The starting design was an 85-residue helical minibinder, modelled against the HTH-type transcriptional activator AllS from Pseudomonadota. All structures and binding effects described here came from prediction, not from laboratory tests.

Target sequence, possibly a single domain: MASWEGMQEFTAVADCGSFTRAARRLGISIAQVSRQVGQLEERLGARLLYRTTRQLSLTEAGELYLAHCRQLLESLADASRRCRNCRLRRRDN

Starting binder: SSKEREARDEMEALFYGGGIEEYLDEHPEKGKELEKIVNEILQKREFTLERIRRLKELLREMGVLEKEPEIAKLMDKAERILENQ

Here is the predicted structure of the unmutated complex.
């Protein structure tokens, strides 16, 4: 079953390069970010992040998934702008 | 246990990804020992009281517990979990 859960958390971690900064940006706990990313990886059956004490980087699967996540988030943002512009343009009164 | 898994998830988030890189750079010898213990806990699933106590000692000596409250809380949490098992 496809799920959106963990997408925002994963994208934030990838963008910030840090679980701590991602958690701060999203306004949730570090534990919750880690859990959501881990659950996403379990559902996909693949690691998205290569993690060591010194590095946080994307795996090949992570790069692919991130590109899709960014396109989806951008499409949602564009749809929101279109809806707002449609309301304004369609005013008859 | 589920509490143990949650603690390991927090450890991964706080210790991996460069979160403590500056402390590792400032303390090369202690940092190497710290990296070994973190990997034993997270990669080899060796979540033991001995390892947690040694990790906590290293973090204190490196000034991490004083400067990073979330890590200090995690270390106390992990120790409590293991003492109650």
């Amino acid at each position: 079953m496809a799920s959106w859960e963990g997408m925002q958390e994963f994208t934030a971690v990838a963008d910030c390069g840090s679980f701590t900064r991602a958690a701060r940006r999203l306004g949730i706990s570090i534990a919750q970010v880690s859990r959501q990313v881990g659950q996403l990886e379990e559902r996909l059956g693949a690691r998205l992040l290569y993690r060591t004490t010194r590095q946080l980087s994307l795996t090949e699967a992570g790069e692919l998934y991130l590109a899709h996540c960014r396109q989806l988030l951008e499409s949602l943002a564009d749809a929101s702008r279109r809806c707002r512009n449609c309301r304004l343009r369609r005013r008859d009164n | 246990s589920s509490k143990e898994r949650e603690a390991r998830d927090e450890m991964e988030a706080l210790f991996y990804g460069g979160g403590i890189e500056e402390y590792l750079d400032e303390h090369p010898e202690k940092g190497k020992e710290l990296e070994k213990i973190v990997n034993e806990i997270l990669q080899k699933r060796e979540f033991t009281l001995e390892r947690i106590r040694r990790l906590k000692e290293l973090l204190r000596e490196m000034g991490v517990l004083e400067k990073e409250p979330e890590i200090a809380k995690l270390m106390d949490k992990a120790e409590r979990i293991l003492e109650n098992q």

On the binder's first helix, Ala13 and Leu14 covered a hydrophobic patch formed by target Phe19 and Ile30, while Tyr16 lay against the target loop from Arg51 to Thr53. The second and third helices met the same loop at Thr53 and Arg54. Each trial changed the parent sequence, meaning the best design up to that point.

## Trial 1: F15Q and Y16H

Binder Phe15 only grazed target Thr52 and Thr53, whereas Tyr16 packed against both and Arg51. In the F15Q and Y16H variant, predicted binding was far weaker than in the parent sequence. No reliable pose emerged. A smaller, more polar ring at position 16 may have covered the loop poorly, though either change could have been responsible.

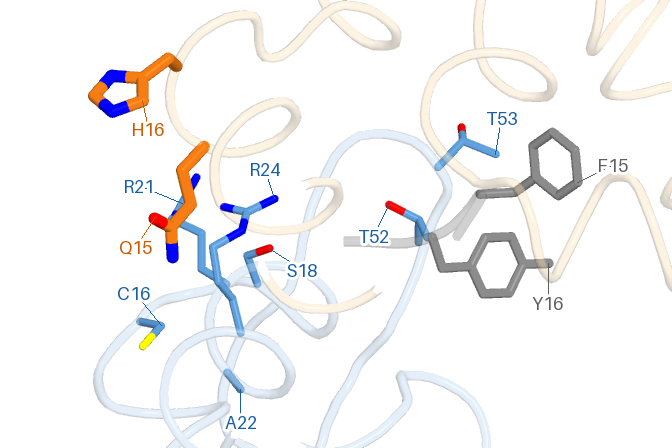
Y16H and F15Q overlaid on the parent pose near target Arg21, Thr52 and Thr53, with old side chains gray, new ones orange and target residues blue. Only one of the repeated predictions is pictured each time, with dashes for its possible hydrogen bonds; the text follows the consensus of the predictions, so the two can differ.

## Trial 2: F15L and D25F

F15L changed the same peripheral phenylalanine, and D25F removed a salt bridge to target Arg54. The model suggested that affinity was lower than before. It could not place the binder with confidence, perhaps because the arginine had lost an acidic partner.

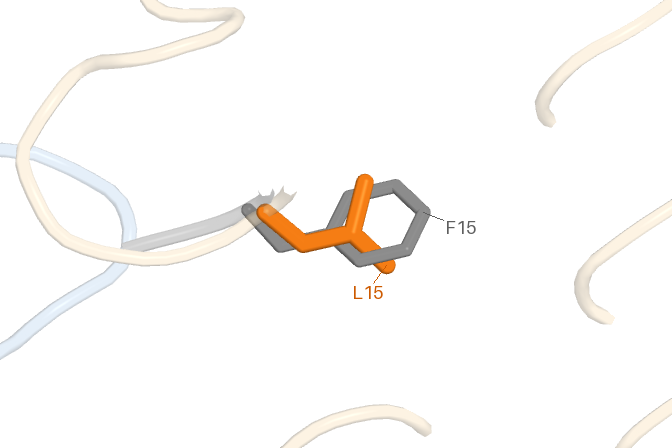
F15L, with no target residue close enough to draw.

## Trial 3: E35S and V38S

Binder Glu35 hydrogen-bonded to target Thr53 and paired with Arg54, while Val38 packed against Thr53. With serine at both positions, the complex was predicted to hold less tightly. Its geometry was uncertain, but two serines were probably too small to enclose the threonine.

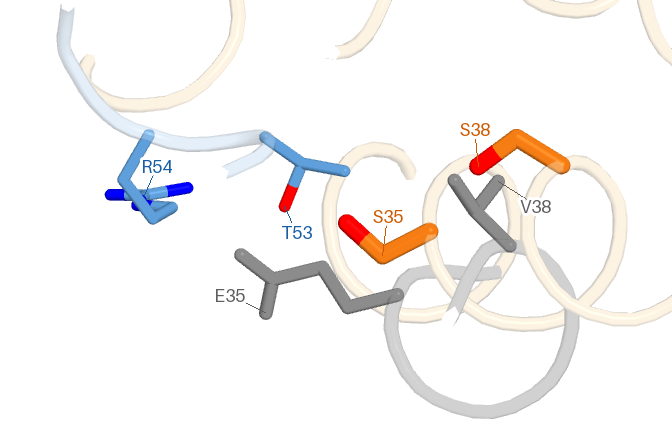
E35S and V38S beside target Thr53 and Arg54.

## Trial 4: L24W and E35D

Binder Leu24 rested on target Arg54, and Glu35 engaged both Thr53 and Arg54. After L24W and E35D, computed binding improved, and both changes entered the parent sequence.

The binder shifted, with Trp24 packing against both target residues and hydrogen-bonding to Thr53, including its backbone. Asp35 kept the Thr53 contacts but lacked the salt bridge, and binder Gly17 gained a backbone hydrogen bond to target Phe19. Tryptophan's broad face and ring NH plausibly suited this polar loop, although its effect was not isolated.

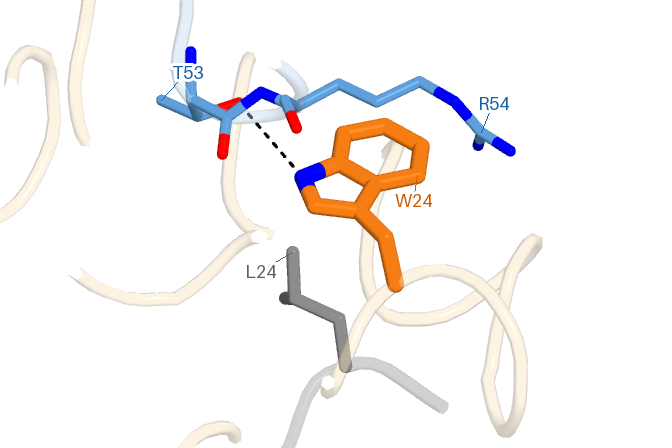
L24W beside target Thr53 and Arg54.

## Trial 5: G18Y and W24E

Binder Gly18 brushed target Gly17, Ser18 and Leu56, while Trp24 held target Thr53 and Arg54. G18Y with W24E gave a much looser predicted binder, without a dependable pose. Losing the tryptophan's packing could explain this, as could crowding by tyrosine.

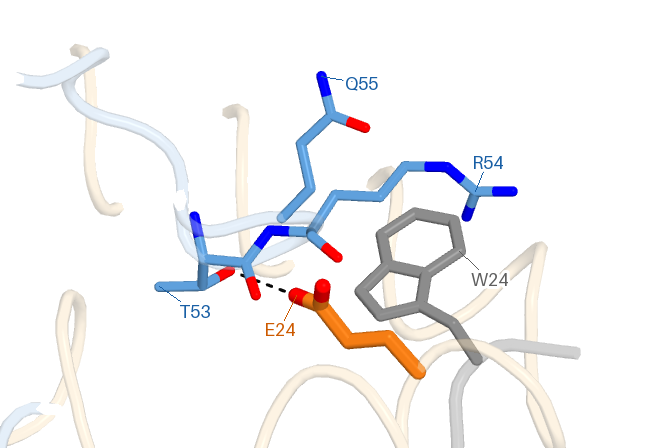
W24E near target Thr53, Arg54 and Gln55.

## Trial 6: W24D and V38H

Binder Trp24 and Val38 both packed against target Thr53. In the W24D and V38H variant, modelled binding was far weaker than in the parent sequence, and the placement was unclear. Together with trial 5, this hinted that a negative charge near target Arg54 could not replace the large ring.

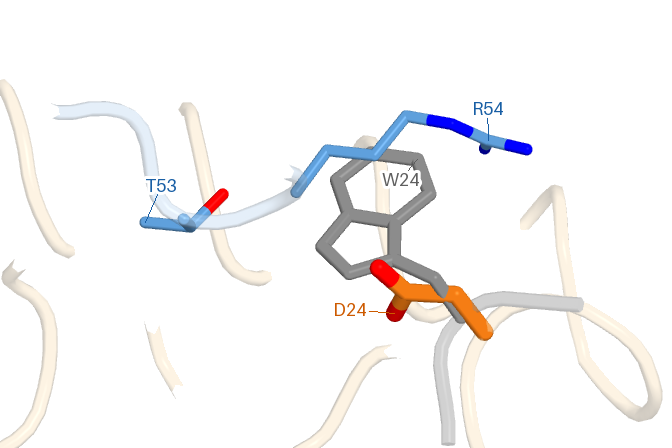
W24D overlaid on the parent pose, with target Thr53 and Arg54.

## Trial 7: A13N and F15Y

Binder Ala13 sat against target Ile30, and Phe15 skimmed the target loop. The model put affinity after A13N and F15Y far lower than before. No trustworthy contacts emerged, but asparagine may have been too large and polar for the hydrophobic patch.

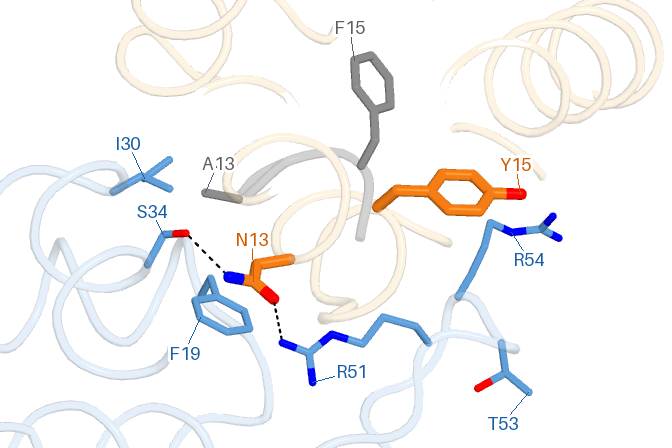
A13N and F15Y with target Phe19, Ile30, Ser34 and Thr53.

## Trial 8: E21Q and D35M

Binder Glu21 lay against target Arg54 and Gln55, and Asp35 hydrogen-bonded to target Thr53. The complex carrying E21Q and D35M was predicted to be much less tight, with no well-defined arrangement. Methionine cannot reproduce a carboxylate's hydrogen bonding, making D35M the likelier cause.

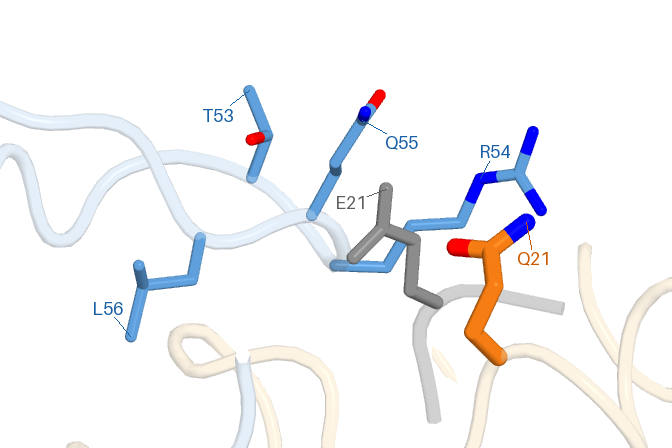
E21Q beside target Thr53, Arg54, Gln55 and Leu56.

## Trial 9: E10D and A13L

Binder Glu10 made glancing contact with target Ala31, next to where Ala13 met target Ile30. Predicted binding fell sharply after E10D and A13L, leaving the pose unresolved. Since leucine is hydrophobic, this and trial 7 pointed to limited room at position 13, though both involved a second change.

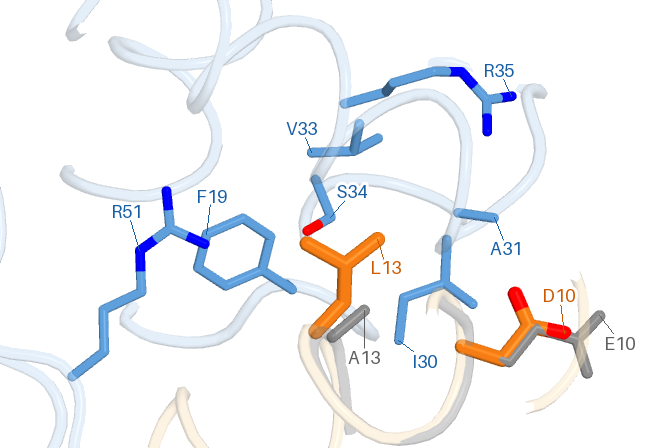
A13L and E10D overlaid on the parent pose near target Phe19, Ile30, Ala31 and Ser34.

## Trial 10: D9G and E70R

In the parent sequence, Asp9 and Glu70 formed salt bridges with target Arg35 and Arg24, respectively. D9G with E70R produced a far looser binder in the model, and one it could not reliably position. Glycine may have destabilized the first helix, while the new arginine may have repelled target Arg24.

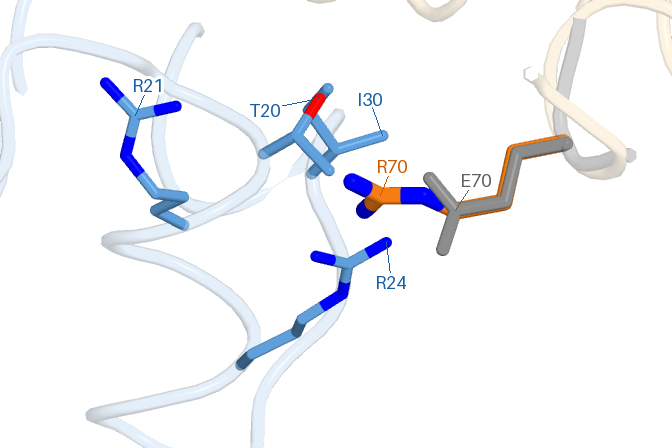
E70R overlaid on the parent pose near target Thr20, Arg21, Arg24 and Ile30.

## Trial 11: G17L and E70D

Binder Gly17 shared a backbone hydrogen bond with target Phe19, and Glu70 paired with target Arg24. In the G17L and E70D variant, binding was expected to be far weaker. There was no convincing pose. E70D preserved the charge, so suspicion fell on adding a side chain where the backbones came close.

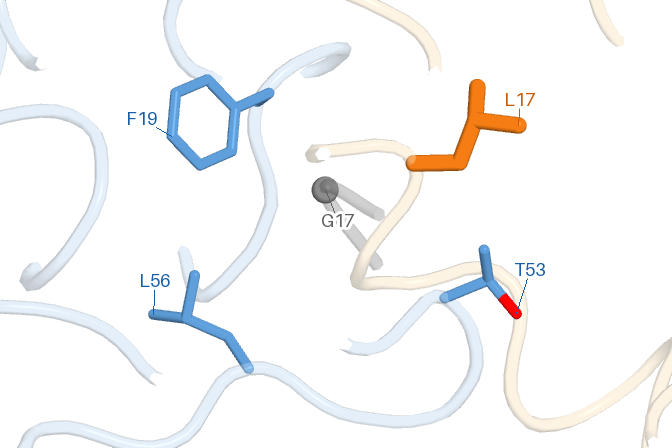
G17L among target Phe19, Thr53 and Leu56.

## Trial 12: G17K and K44S

G17K replaced the same glycine beside target Phe19, while K44S changed a lysine with no consistent target contact. The model suggested much lower affinity and gave no clear placement. With both leucine and lysine faring badly, lack of space at position 17 seemed the simplest explanation.

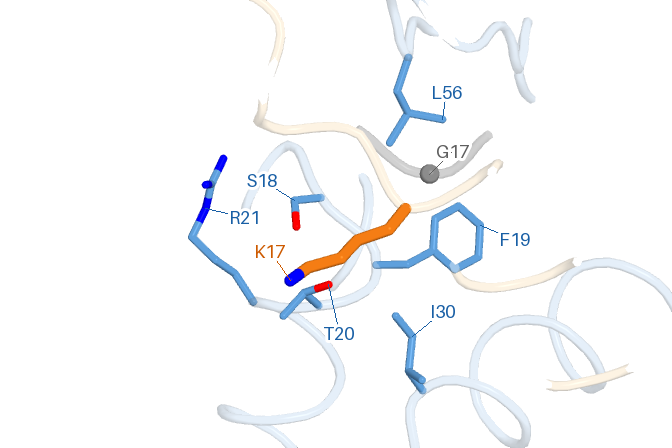
G17K overlaid on the parent pose near target Ser18, Phe19, Thr20 and Leu56.

## Trial 13: I20L and Q43E

Binder Ile20 packed against target Thr53, and Gln43 had no lasting partner on the target. With I20L and Q43E, the complex was predicted to bind far more tightly, and this variant became the parent sequence.

Leu20 stayed on Thr53, while Glu43 formed a salt bridge with target Arg47 and packed against Arg51. Binder Asp9 and Glu10 gained contacts around target Ile30, Ala31 and Ser34, although Gly17 and Trp24 each lost a hydrogen bond to the target backbone. Placing an acid beside two arginines probably helped, but leucine may have contributed too.

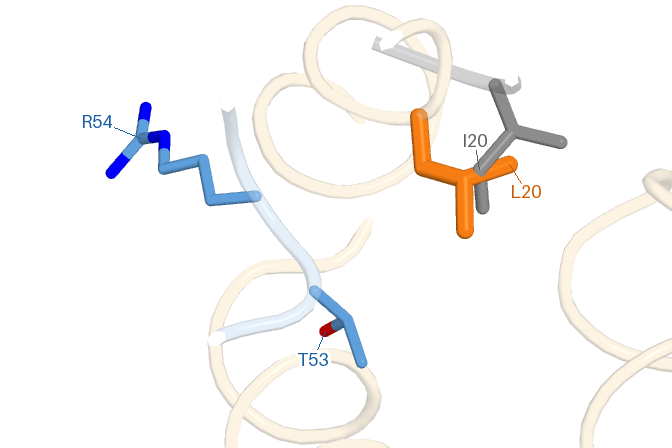
I20L beside target Thr53 and Arg54.

## Trial 14: F15E and L20V

Binder Phe15 lightly touched target Thr52 and Thr53, and Leu20 leaned on Thr53. After F15E and L20V, computed binding was greatly reduced and the pose was uncertain. Valine may have been too short, or glutamate may have disturbed the binder's own packing.

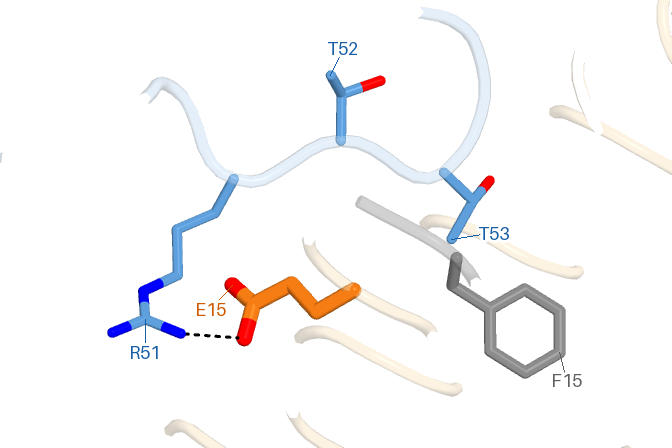
F15E near target Arg51, Thr52 and Thr53.

## Trial 15: E21Y and E43Y

Binder Glu21 met target Arg54 through packing and a backbone hydrogen bond, while Glu43 engaged target Arg47 and Arg51. Changing both to tyrosine gave a far looser predicted binder.

Tyr21 kept the Arg54 contacts. Tyr43 packed against Arg47 and Arg51 and hydrogen-bonded to the latter, but the salt bridge was gone, and binder Val38 left target Thr53. New backbone hydrogen bonds elsewhere did not compensate, suggesting that charge at position 43 mattered.

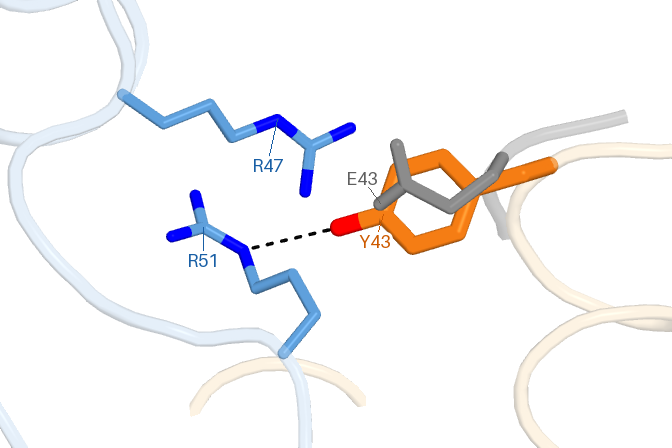
E43Y beside target Arg47 and Arg51.

## Trial 16: G18N and L20F

Binder Gly18 just reached target Gln55 and Leu56, and Leu20 rested on target Thr53. In the G18N and L20F variant, predicted binding was about as strong as in the parent sequence, so neither change was kept.

Asn18 hydrogen-bonded to target Ser18 and Thr20, while Phe20 retained the packing and added backbone hydrogen bonds to target Thr53 and Arg54. The contacts did not explain the absence of a gain, although new hydrogen bonds often merely replace those made with water.

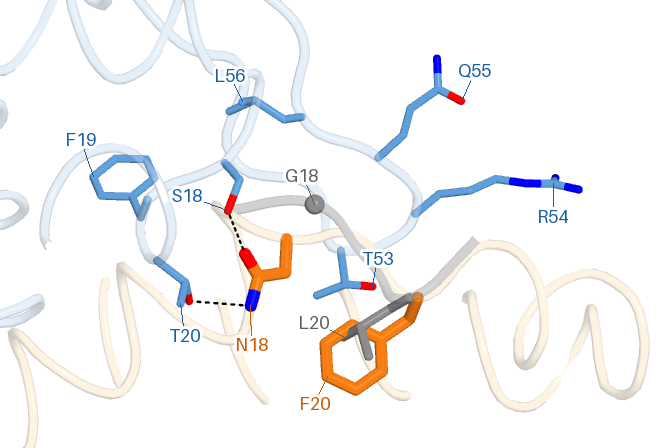
L20F and G18N with target Ser18, Thr20, Thr53 and Arg54.

## Trial 17: E12Q and F15H

Binder Glu12 formed a salt bridge with target Arg51, and Phe15 sat at the edge of the target loop. The model suggested that E12Q and F15H left affinity far lower.

Gln12 only grazed target Ser34, while His15 packed against target Arg51 and made a backbone hydrogen bond with Thr52. Binder Tyr16 found new partners, but Glu10, Ala13 and Leu14 all lost target Ile30. Uncovering that hydrophobic patch was probably costly.

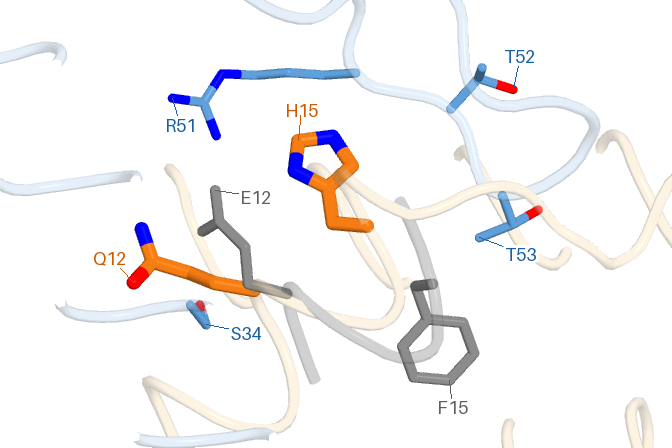
F15H and E12Q with target Ser34, Arg51, Thr52 and Thr53.

## Trial 18: E12M and E21A

E12M removed the acid paired with target Arg51, and E21A shortened the one lying on target Arg54. The complex was predicted to bind more tightly than with the parent sequence, and both changes were kept.

Met12 packed against target Ser34, and Ala21 preserved both the packing and the backbone hydrogen bond with Arg54. Binder Glu43 picked up the salt bridge to Arg51, while Asp9 lost its bridge to target Arg35. Methionine may have added useful packing while Glu43 satisfied the charge, but the two changes were not separated.

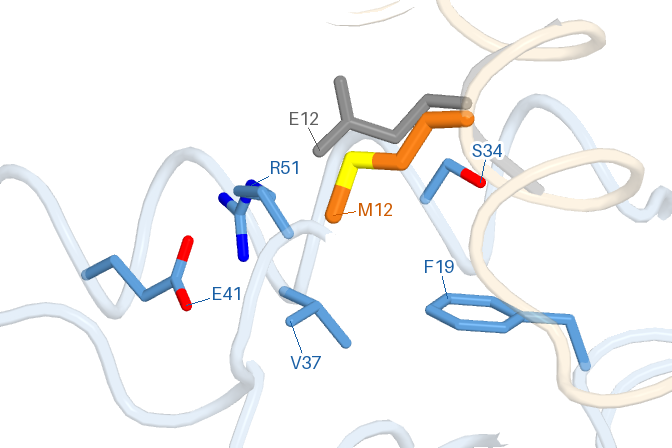
E12M among target Phe19, Ser34, Val37, Glu41 and Arg51.

## What this target wants

The best design came from trial 18 and combined E12M, I20L, E21A, L24W, E35D and Q43E. It had a confidently modelled interface and far better predicted binding than the start.

Final binder: SSKEREARDEMMALFYGGGLAEYWDEHPEKGKELDKIVNEILEKREFTLERIRRLKELLREMGVLEKEPEIAKLMDKAERILENQ

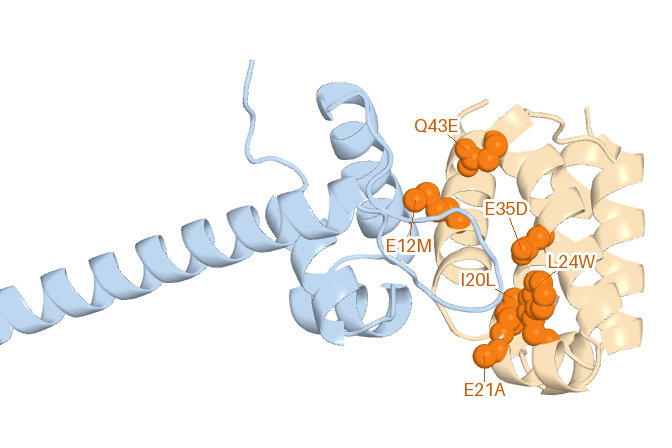
The whole final complex, with the target pale blue, the binder pale orange and side chains that differ from the start as orange spheres.

The predictions favored a binder that surrounds target Thr53 and Arg54. That meant packing from Tyr16, Leu20, Leu34 and Val38, a large hydrogen-bonding ring at position 24, and acids at 25 and 35. Alanine sufficed at 21, where the hydrogen bond came from the backbone. They also favored an acid at 43 facing target Arg47 and Arg51, methionine at 12 against target Ser34, and Ala13 with Leu14 over the target's Phe19 and Ile30 patch.

Because changes came in pairs, each positional lesson remains an inference. With that caution, the predictions argued against enlarging binder Ala13 or Gly17, replacing Trp24 with an acid, or giving up the acids at 25, 35 and 43. They also favored leaving Phe15 alone: it scarcely touched the target, yet every variant that changed it was predicted to bind more weakly.